A minibinder against 5-hydroxyisourate hydrolase

The starting design was a 63-residue helical minibinder that lay against 5-hydroxyisourate hydrolase from Vibrionaceae, mainly through its first and third helices. All structures here were computed rather than measured, so every effect on binding is a prediction.

Target sequence: MKLTAALLTLTTVVSTSALADISVHVLDTNKGMPGRNIEVSLYENVGDNWKLIDKQTTDENGRVKKFDFGESLNYRVVFDVKQFFSSQNVDAFYEQIPVDFKIKNKNEHYHIPLLLSPYAYSTYRGN

Starting binder sequence: QNESSVDSPEYRKIMKEFLEEMQNAGPGEIVKVLRKYKKKIKKFYSKEALEILTYLEESMKYQ

Modelled complex:
Amino acid sequence: MKLTAALLTLTTVVSTSALADISVHVLDTNKGMPGRNIEVSLYENVGDNWKLIDKQTTDENGRVKKFDFGESLNYRVVFDVKQFFSSQNVDAFYEQIPVDFKIKNKNEHYHIPLLLSPYAYSTYRGN
Amino acid sequence: QNESSVDSPEYRKIMKEFLEEMQNAGPGEIVKVLRKYKKKIKKFYSKEALEILTYLEESMKYQ
């Protein structure tokens, strides 16, 4: 007598969800403080045109925690730093700081730090 | 003896150097620059600056 066991395969999909978004973080290097209340605009490039897809303001920690991707792979974040400096009575060179970047895919998190002073800045891709 | 203040000219000079080094750093150098300047600014006791630099350092360690 042969017993035929039906093999029930339970496929467990273990998904290591990477956050699939864009975040920014601003440090005011001159004051040693978060860059608070900075307006940040996210654009995507569609057919050689920049399209605004979101606009948020940095929180008390100097962060925008999440921008969702648009349809393309080419993005621009614009840090509107004019009001940030003028509200502190700081004479600054910059009014807006654009950062253009290309993402590899929409399954990753892209962190854009801005190390900011009135006369210089640095940015790089973090995680 | 205003070494504990981020308003000092010394702090501003150090942070200007920091920005220059970060601007010139390649991806493999960023963590080293962050660590170097975290050490250099400890004496100014800016909890916020140290926390942000620590966050950035941690976000870079796992690339």
């Amino acid at each position: 007598m042969k017993l035929t066991a039906a093999l029930l395969t339970l496929t467990t999909v273990v998904s290591t969800s990477a956050l699939a978004d864009i975040s920014v973080h601003v440090l005011d290097t001159n004051k040693g403080m978060p860059g608070r209340n900075i307006e940040v605009s996210l654009y995507e490039n569609v057919g050689d045109n920049w399209k605004l897809i979101d606009k948020q303001t940095t929180d008390e920690n100097g962060r925008v925690k999440k921008f969702d991707f648009g349809e393309s792979l080419n993005y621009r974040v614009v840090f509107d730093v004019k009001q940030f400096f003028s509200s502190q009575n700081v004479d600054a060179f910059y009014e807006q700081i654009p950062v253009d970047f290309k993402i590899k895919n929409k399954n990753e998190h892209y962190h854009i730090p801005l190390l900011l002073s009135p006369y210089a800045y640095s940015t790089y891709r973090g995680n | 003896q205003n070494e504990s203040s981020v308003d000092s000219p010394e702090y501003r000079k150090i942070m200007k150097e920091f920005l220059e080094e970060m601007q010139n750093a390649g991806p493999g150098e960023i963590v080293k620059v962050l660590r170097k300047y975290k050490k250099k600014i400890k004496k100014f006791y800016s909890k916020e600056a140290l926390e942000i630099l620590t966050y950035l350092e941690e976000s870079m360690k796992y690339q």

On helix 1, binder M15, F18, L19 and M22 covered target T29, L115, A120 and Y124. On helix 3, binder E48 and A49 sat along the target's G32 to P34 stretch, while I52, Y55, L56 and M60 ran across target L27, H25, H111, P113 and Y124.

The predicted outcome of R12Q for engagement of the target was essentially no change. The helix 1 arginine had only grazed target N30, whereas glutamine hydrogen-bonded to its backbone. Binder L19 lost contact with target T29, perhaps offsetting that gain. The starting sequence remained the working design.

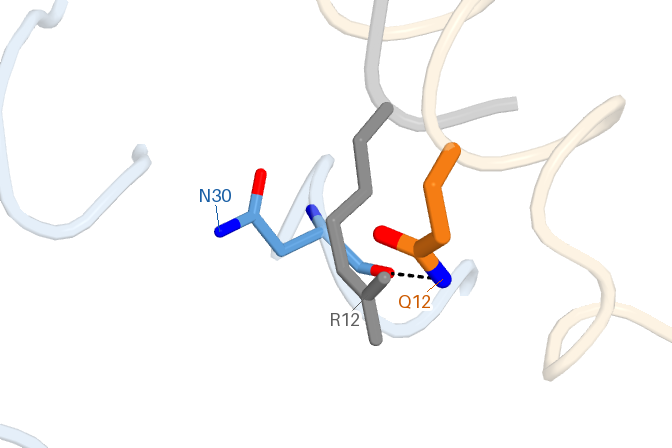
R12Q beside target N30, with the old side chain gray, the new one orange and the target blue. In every panel, a dashed line is a polar contact in that particular model; the description keeps to bonds found in a majority of the models.

Against the target, the L56H/S59K variant was predicted to perform worse than the working design. Binder L56 had rested on target P113, and the backbone of S59 had bonded to target N127. The variant could not be placed reliably, and neither substitution could be blamed alone.

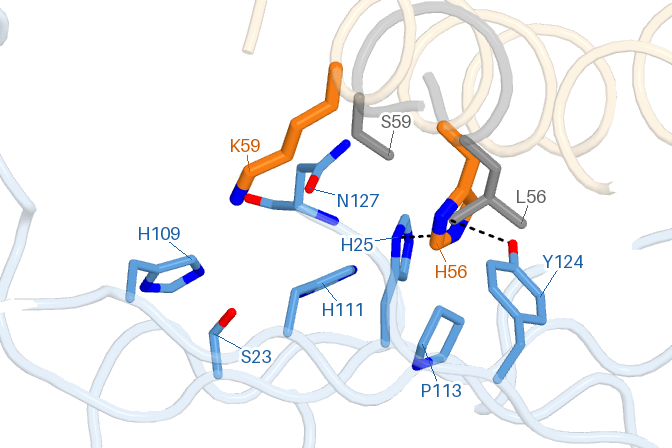
L56H/S59K with nearby target residues, including H111, P113, Y124 and N127.

With Y55N, the binder was expected to bind about as tightly. The helix 3 tyrosine had leaned on target H25 and H111, while asparagine only brushed target H25 and R63, suggesting that the ring contributed little. The substitution was not kept.

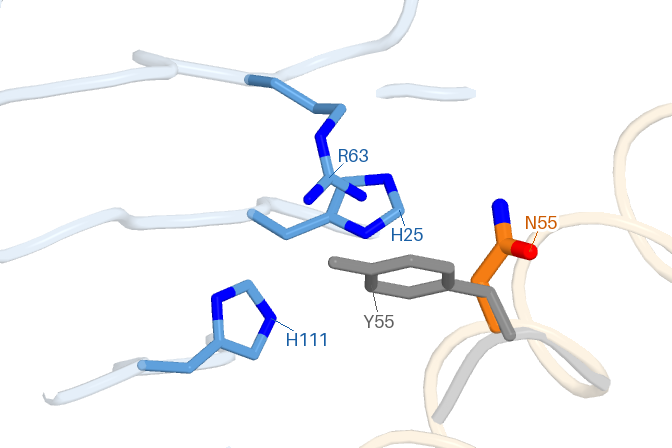
Y55N with target H25, R63 and H111.

Benchmarked against the working design, I52Y/Y55E ranked higher for predicted binding. Binder I52 had touched target H25, L27 and P34. Tyrosine covered target H25, V26, L27 and L115 and hydrogen-bonded to the backbones of H25 and L114. Binder E55 traded the old histidine contacts for a salt bridge with target R63. Fuller coverage of the strands, charge pairing or both may have helped, and the pair was carried forward.

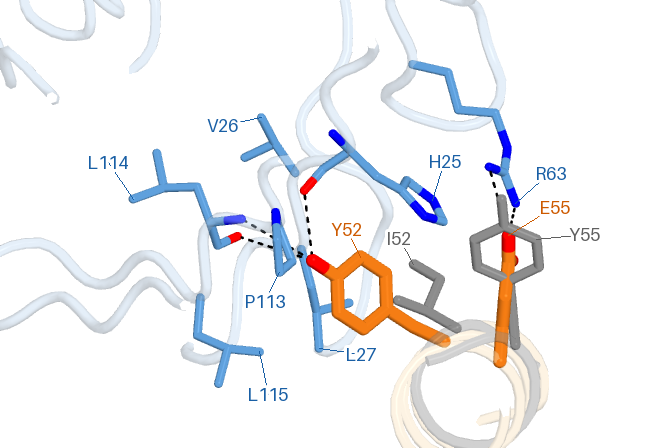
I52Y/Y55E among target H25, V26, L27, R63, L114 and L115.

The E48R variant probably bound more strongly, according to the models. Arginine kept the glutamate's contacts with target M33 and P34 and added a hydrogen bond to target N61. It came close to the like charge of target R36, but binder E3 formed a salt bridge with that residue, possibly easing the repulsion. Binder S5 and V6 also engaged target K31. E48R joined the working design.

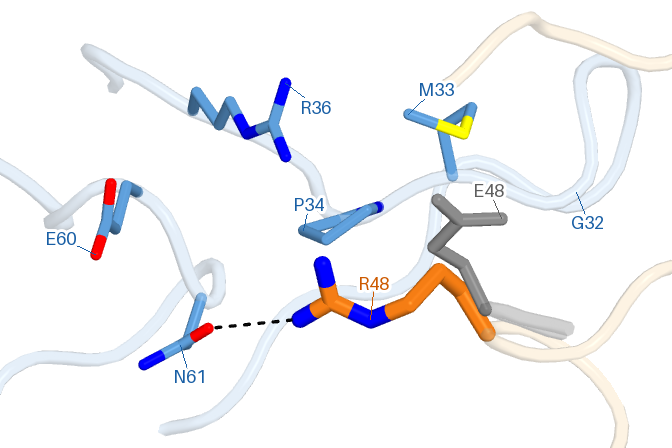
E48R with target M33, P34, R36 and N61.

For A49P, the computed outcome was a large loss of engagement. The alanine had nestled against target L27 and G32, and the variant had no dependable placement. Proline lacks a backbone amide hydrogen and adds a rigid ring, so it may have distorted helix 3 or crowded this close approach.

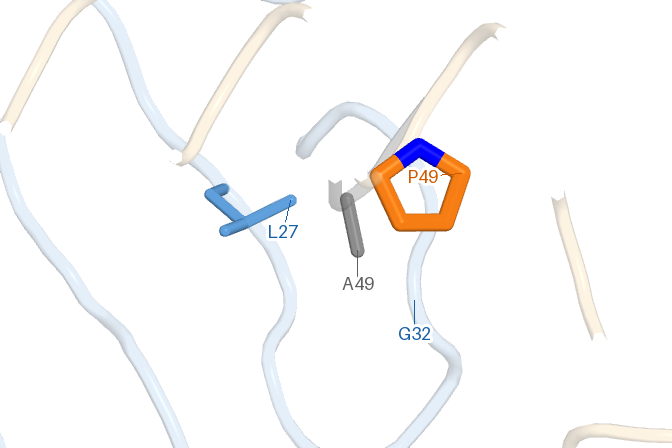
A49P beside target L27 and G32.

Against the target, Y52R performed far worse in the predictions than the working design. No convincing bound arrangement replaced the tyrosine's broad contact with the strands. A flexible, charged side chain was presumably a poor match for the nonpolar surface of target L27 and L115.

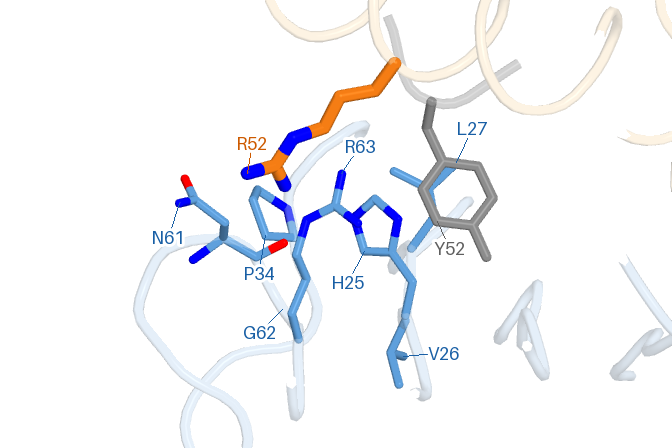
Y52R laid onto the earlier design's pose, near target H25, V26, L27 and P34.

With R12Y/Q23F, the binder was expected to bind much less tightly. In the working design, these helix 1 positions touched target N30 and hydrogen-bonded to the backbone of target Y121, respectively. A phenylalanine side chain cannot make that bond, but with paired substitutions and an uncertain complex, the cause stayed open.

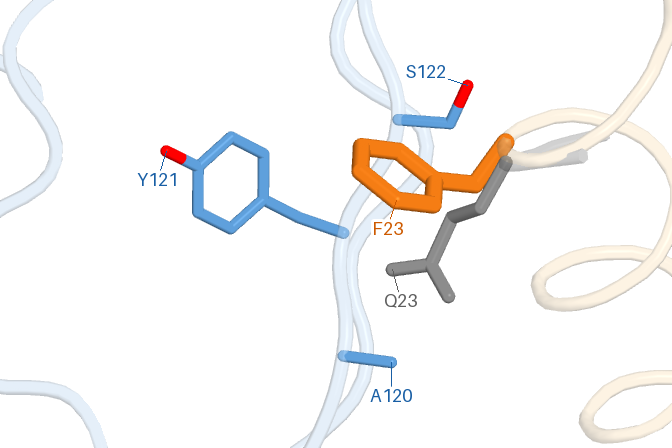
Q23F laid onto the earlier design's pose, with target A120, Y121 and S122.

Compared with the working design, V6E ranked far lower for predicted binding. The valine, in the binder's N-terminal loop, had shared a backbone hydrogen bond with target K31, whereas glutamate lay against target M33. Binder E3 lost its salt bridge to target R36, and binder S5 left target K31. The loop seemed to have shifted, at a cost that new helix 1 contacts with target T29 and G32 did not repay.

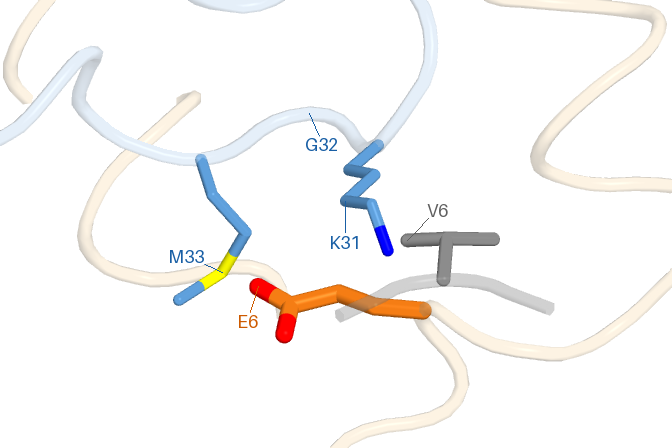
V6E with target K31, G32 and M33.

The S5I/Y52L variant was predicted to bind much less strongly. Binder S5 had contacted target K31, and binder Y52 had spanned the strands, but the variant's position was unresolved. Losing the aromatic ring was a plausible cause, although the more hydrophobic loop residue could also have mattered.

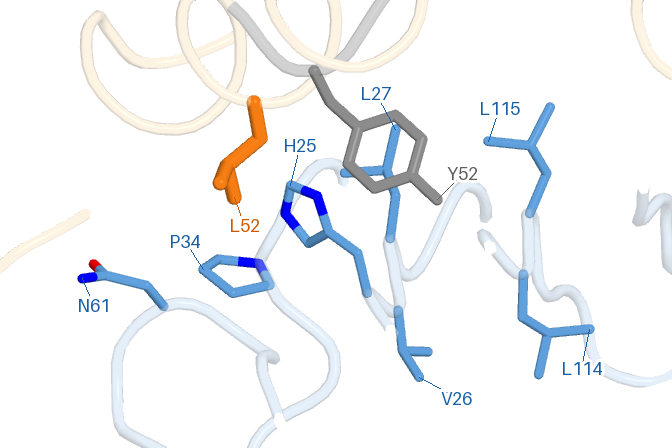
Y52L among target H25, V26, L27, L114 and L115.

The modelled outcome of R48L was a loss of engagement. Leucine still met target P34 but gave up target M33 and the hydrogen bond to target N61, and the bridge from binder E3 to target R36 disappeared. Removing the like charge apparently did not make up for losing arginine's reach and polar tip.

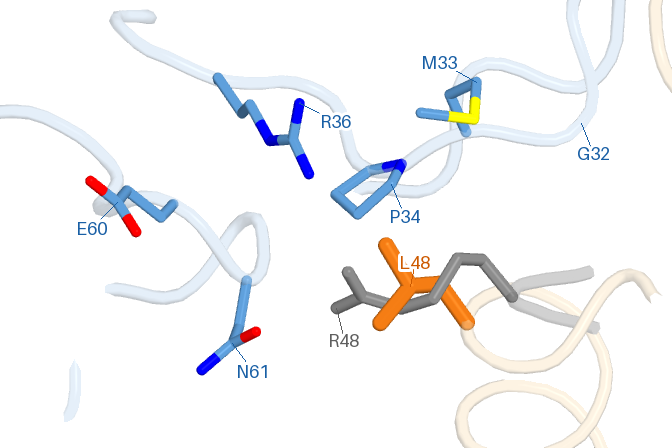
R48L with target M33, P34, R36 and N61.

Against the target, Y11Q/F18N was predicted to perform far worse than the working design. Binder Y11 had lain over target N30 and G32, and binder F18 over target L115. The variant yielded no trustworthy complex. Smaller polar side chains likely deprived helix 1 of useful contact surface, though their separate effects were unknown.

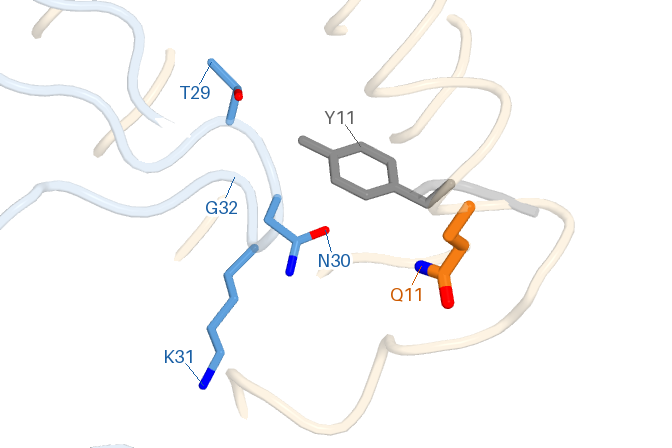
Y11Q beside target T29, N30, K31 and G32.

With L56D, the binder was expected to bind far less tightly. Leucine had made a nonpolar contact with target P113, and the aspartate variant found no settled position. Burying a charge there would be costly, an explanation consistent with the earlier loss when polar histidine was tried alongside S59K.

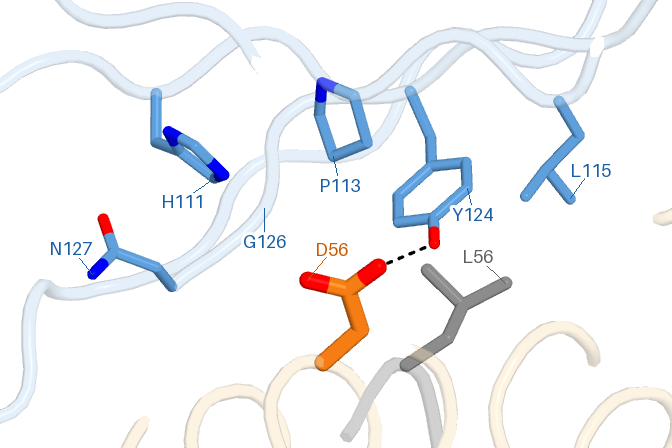
L56D with target H111, P113, L115 and Y124.

Benchmarked against the working design, M60Q ranked much lower for computed binding. The helix 3 methionine had pressed against target Y124, while glutamine merely skimmed target Y124 through N127. Methionine's nonpolar, polarizable side chain probably suited the ring better than an amide did. A new contact between binder Q23 and target S122 did not rescue the design.

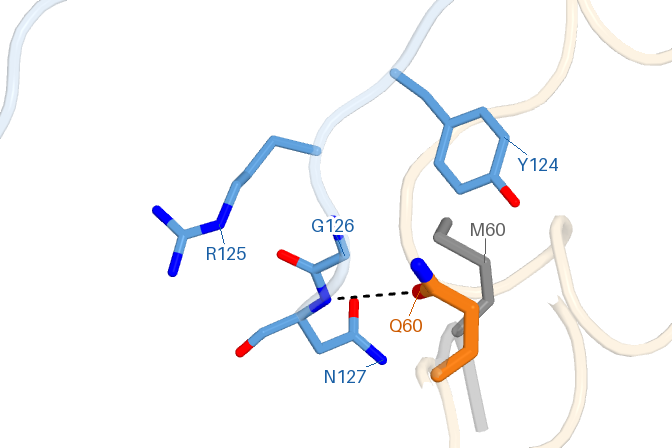
M60Q with target Y124, R125, G126 and N127.

The Y52F variant probably bound more strongly, as modelled. Phenylalanine gave up the hydrogen bonds to the backbones of target H25 and L114, kept the other strand contacts and added target P113. Binder S59 also gained a bond to the backbone of target N127. The ring thus seemed to be what mattered, and the hydroxyl may have cost more to bury than its bonds returned. F52 entered the working design.

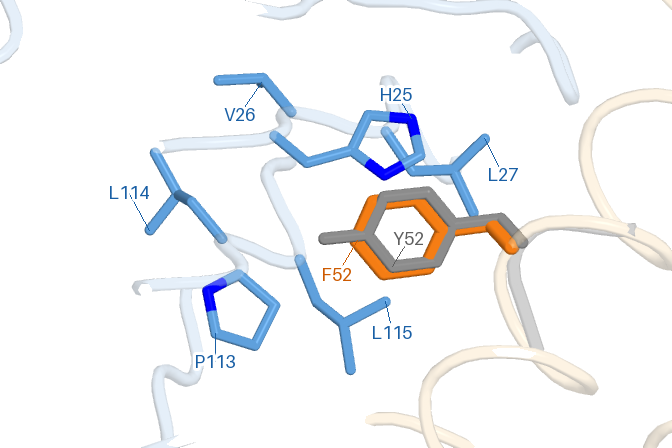
Y52F among target H25, V26, L27, P113, L114 and L115.

The predicted outcome of E3P for engagement was a loss. The loop glutamate had touched target M33 and paired with target R36, whereas proline made no lasting contact. The backbone bond between binder V6 and target K31 also went, suggesting that the salt bridge helped hold the loop in place.

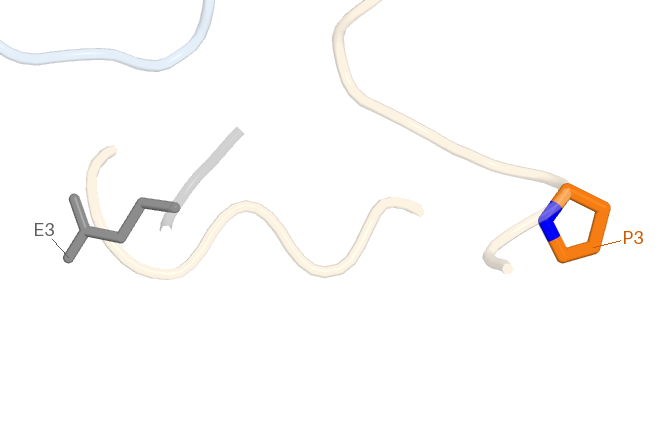
E3P, with the old binder laid onto the new pose.

Against the target, R12K/S59E was computed to perform far worse than the working design. Lysine only grazed target N30 and Y119, and glutamate exchanged the serine's bonds to target N127 for contact with target G126. Binder E3 and V6 also lost their links to target R36 and K31. The earlier tolerance of R12Q cast suspicion on S59E, but that was a different background, and S59E was never tried alone.

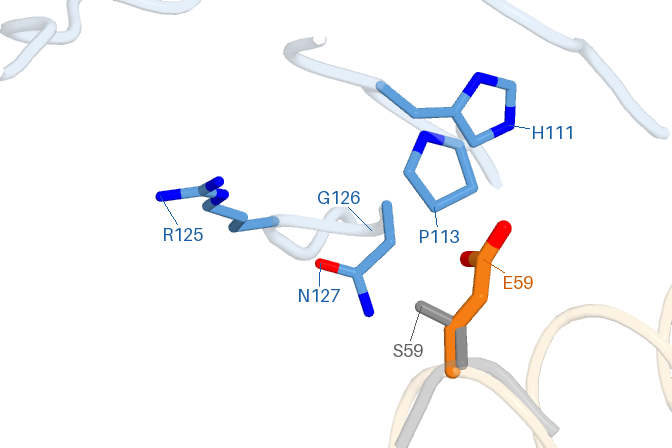
S59E with target H111, P113, R125, G126 and N127.

The best design overall carried E48R/I52F/Y55E relative to the start. It ranked far above the starting design for predicted binding, and its interface was modelled with confidence.

Final binder sequence: QNESSVDSPEYRKIMKEFLEEMQNAGPGEIVKVLRKYKKKIKKFYSKRALEFLTELEESMKYQ

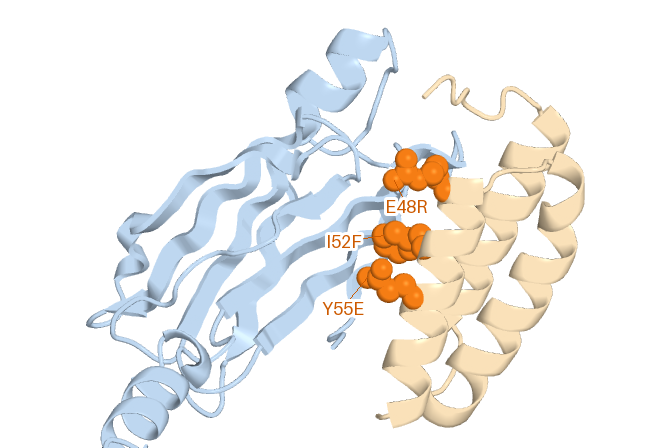
The final complex, with the target pale blue, the binder pale orange and the E48R/I52F/Y55E side chains as orange spheres.

The predictions favored a nonpolar core on binder helix 3: an aromatic ring at 52, preferably phenylalanine, over target H25, L27 and L115, with leucine at 56 against target P113, methionine at 60 against target Y124 and a small alanine at 49. Beside that core they favored arginine at binder 48, reaching target N61. Glutamate at binder 55 paired with target R63, although its own benefit was never isolated. In the binder's N-terminal loop, they favored keeping E3 by target R36 and V6 by target K31.

The changes to avoid in the binder were charge at 52 or 56, glutamine at 60, proline at 3 or 49, glutamate at 6 and leucine at 48. The predictions also supported retaining the aromatic Y11 and F18 and the hydrogen-bonding Q23 and S59, but that evidence came only from paired substitutions.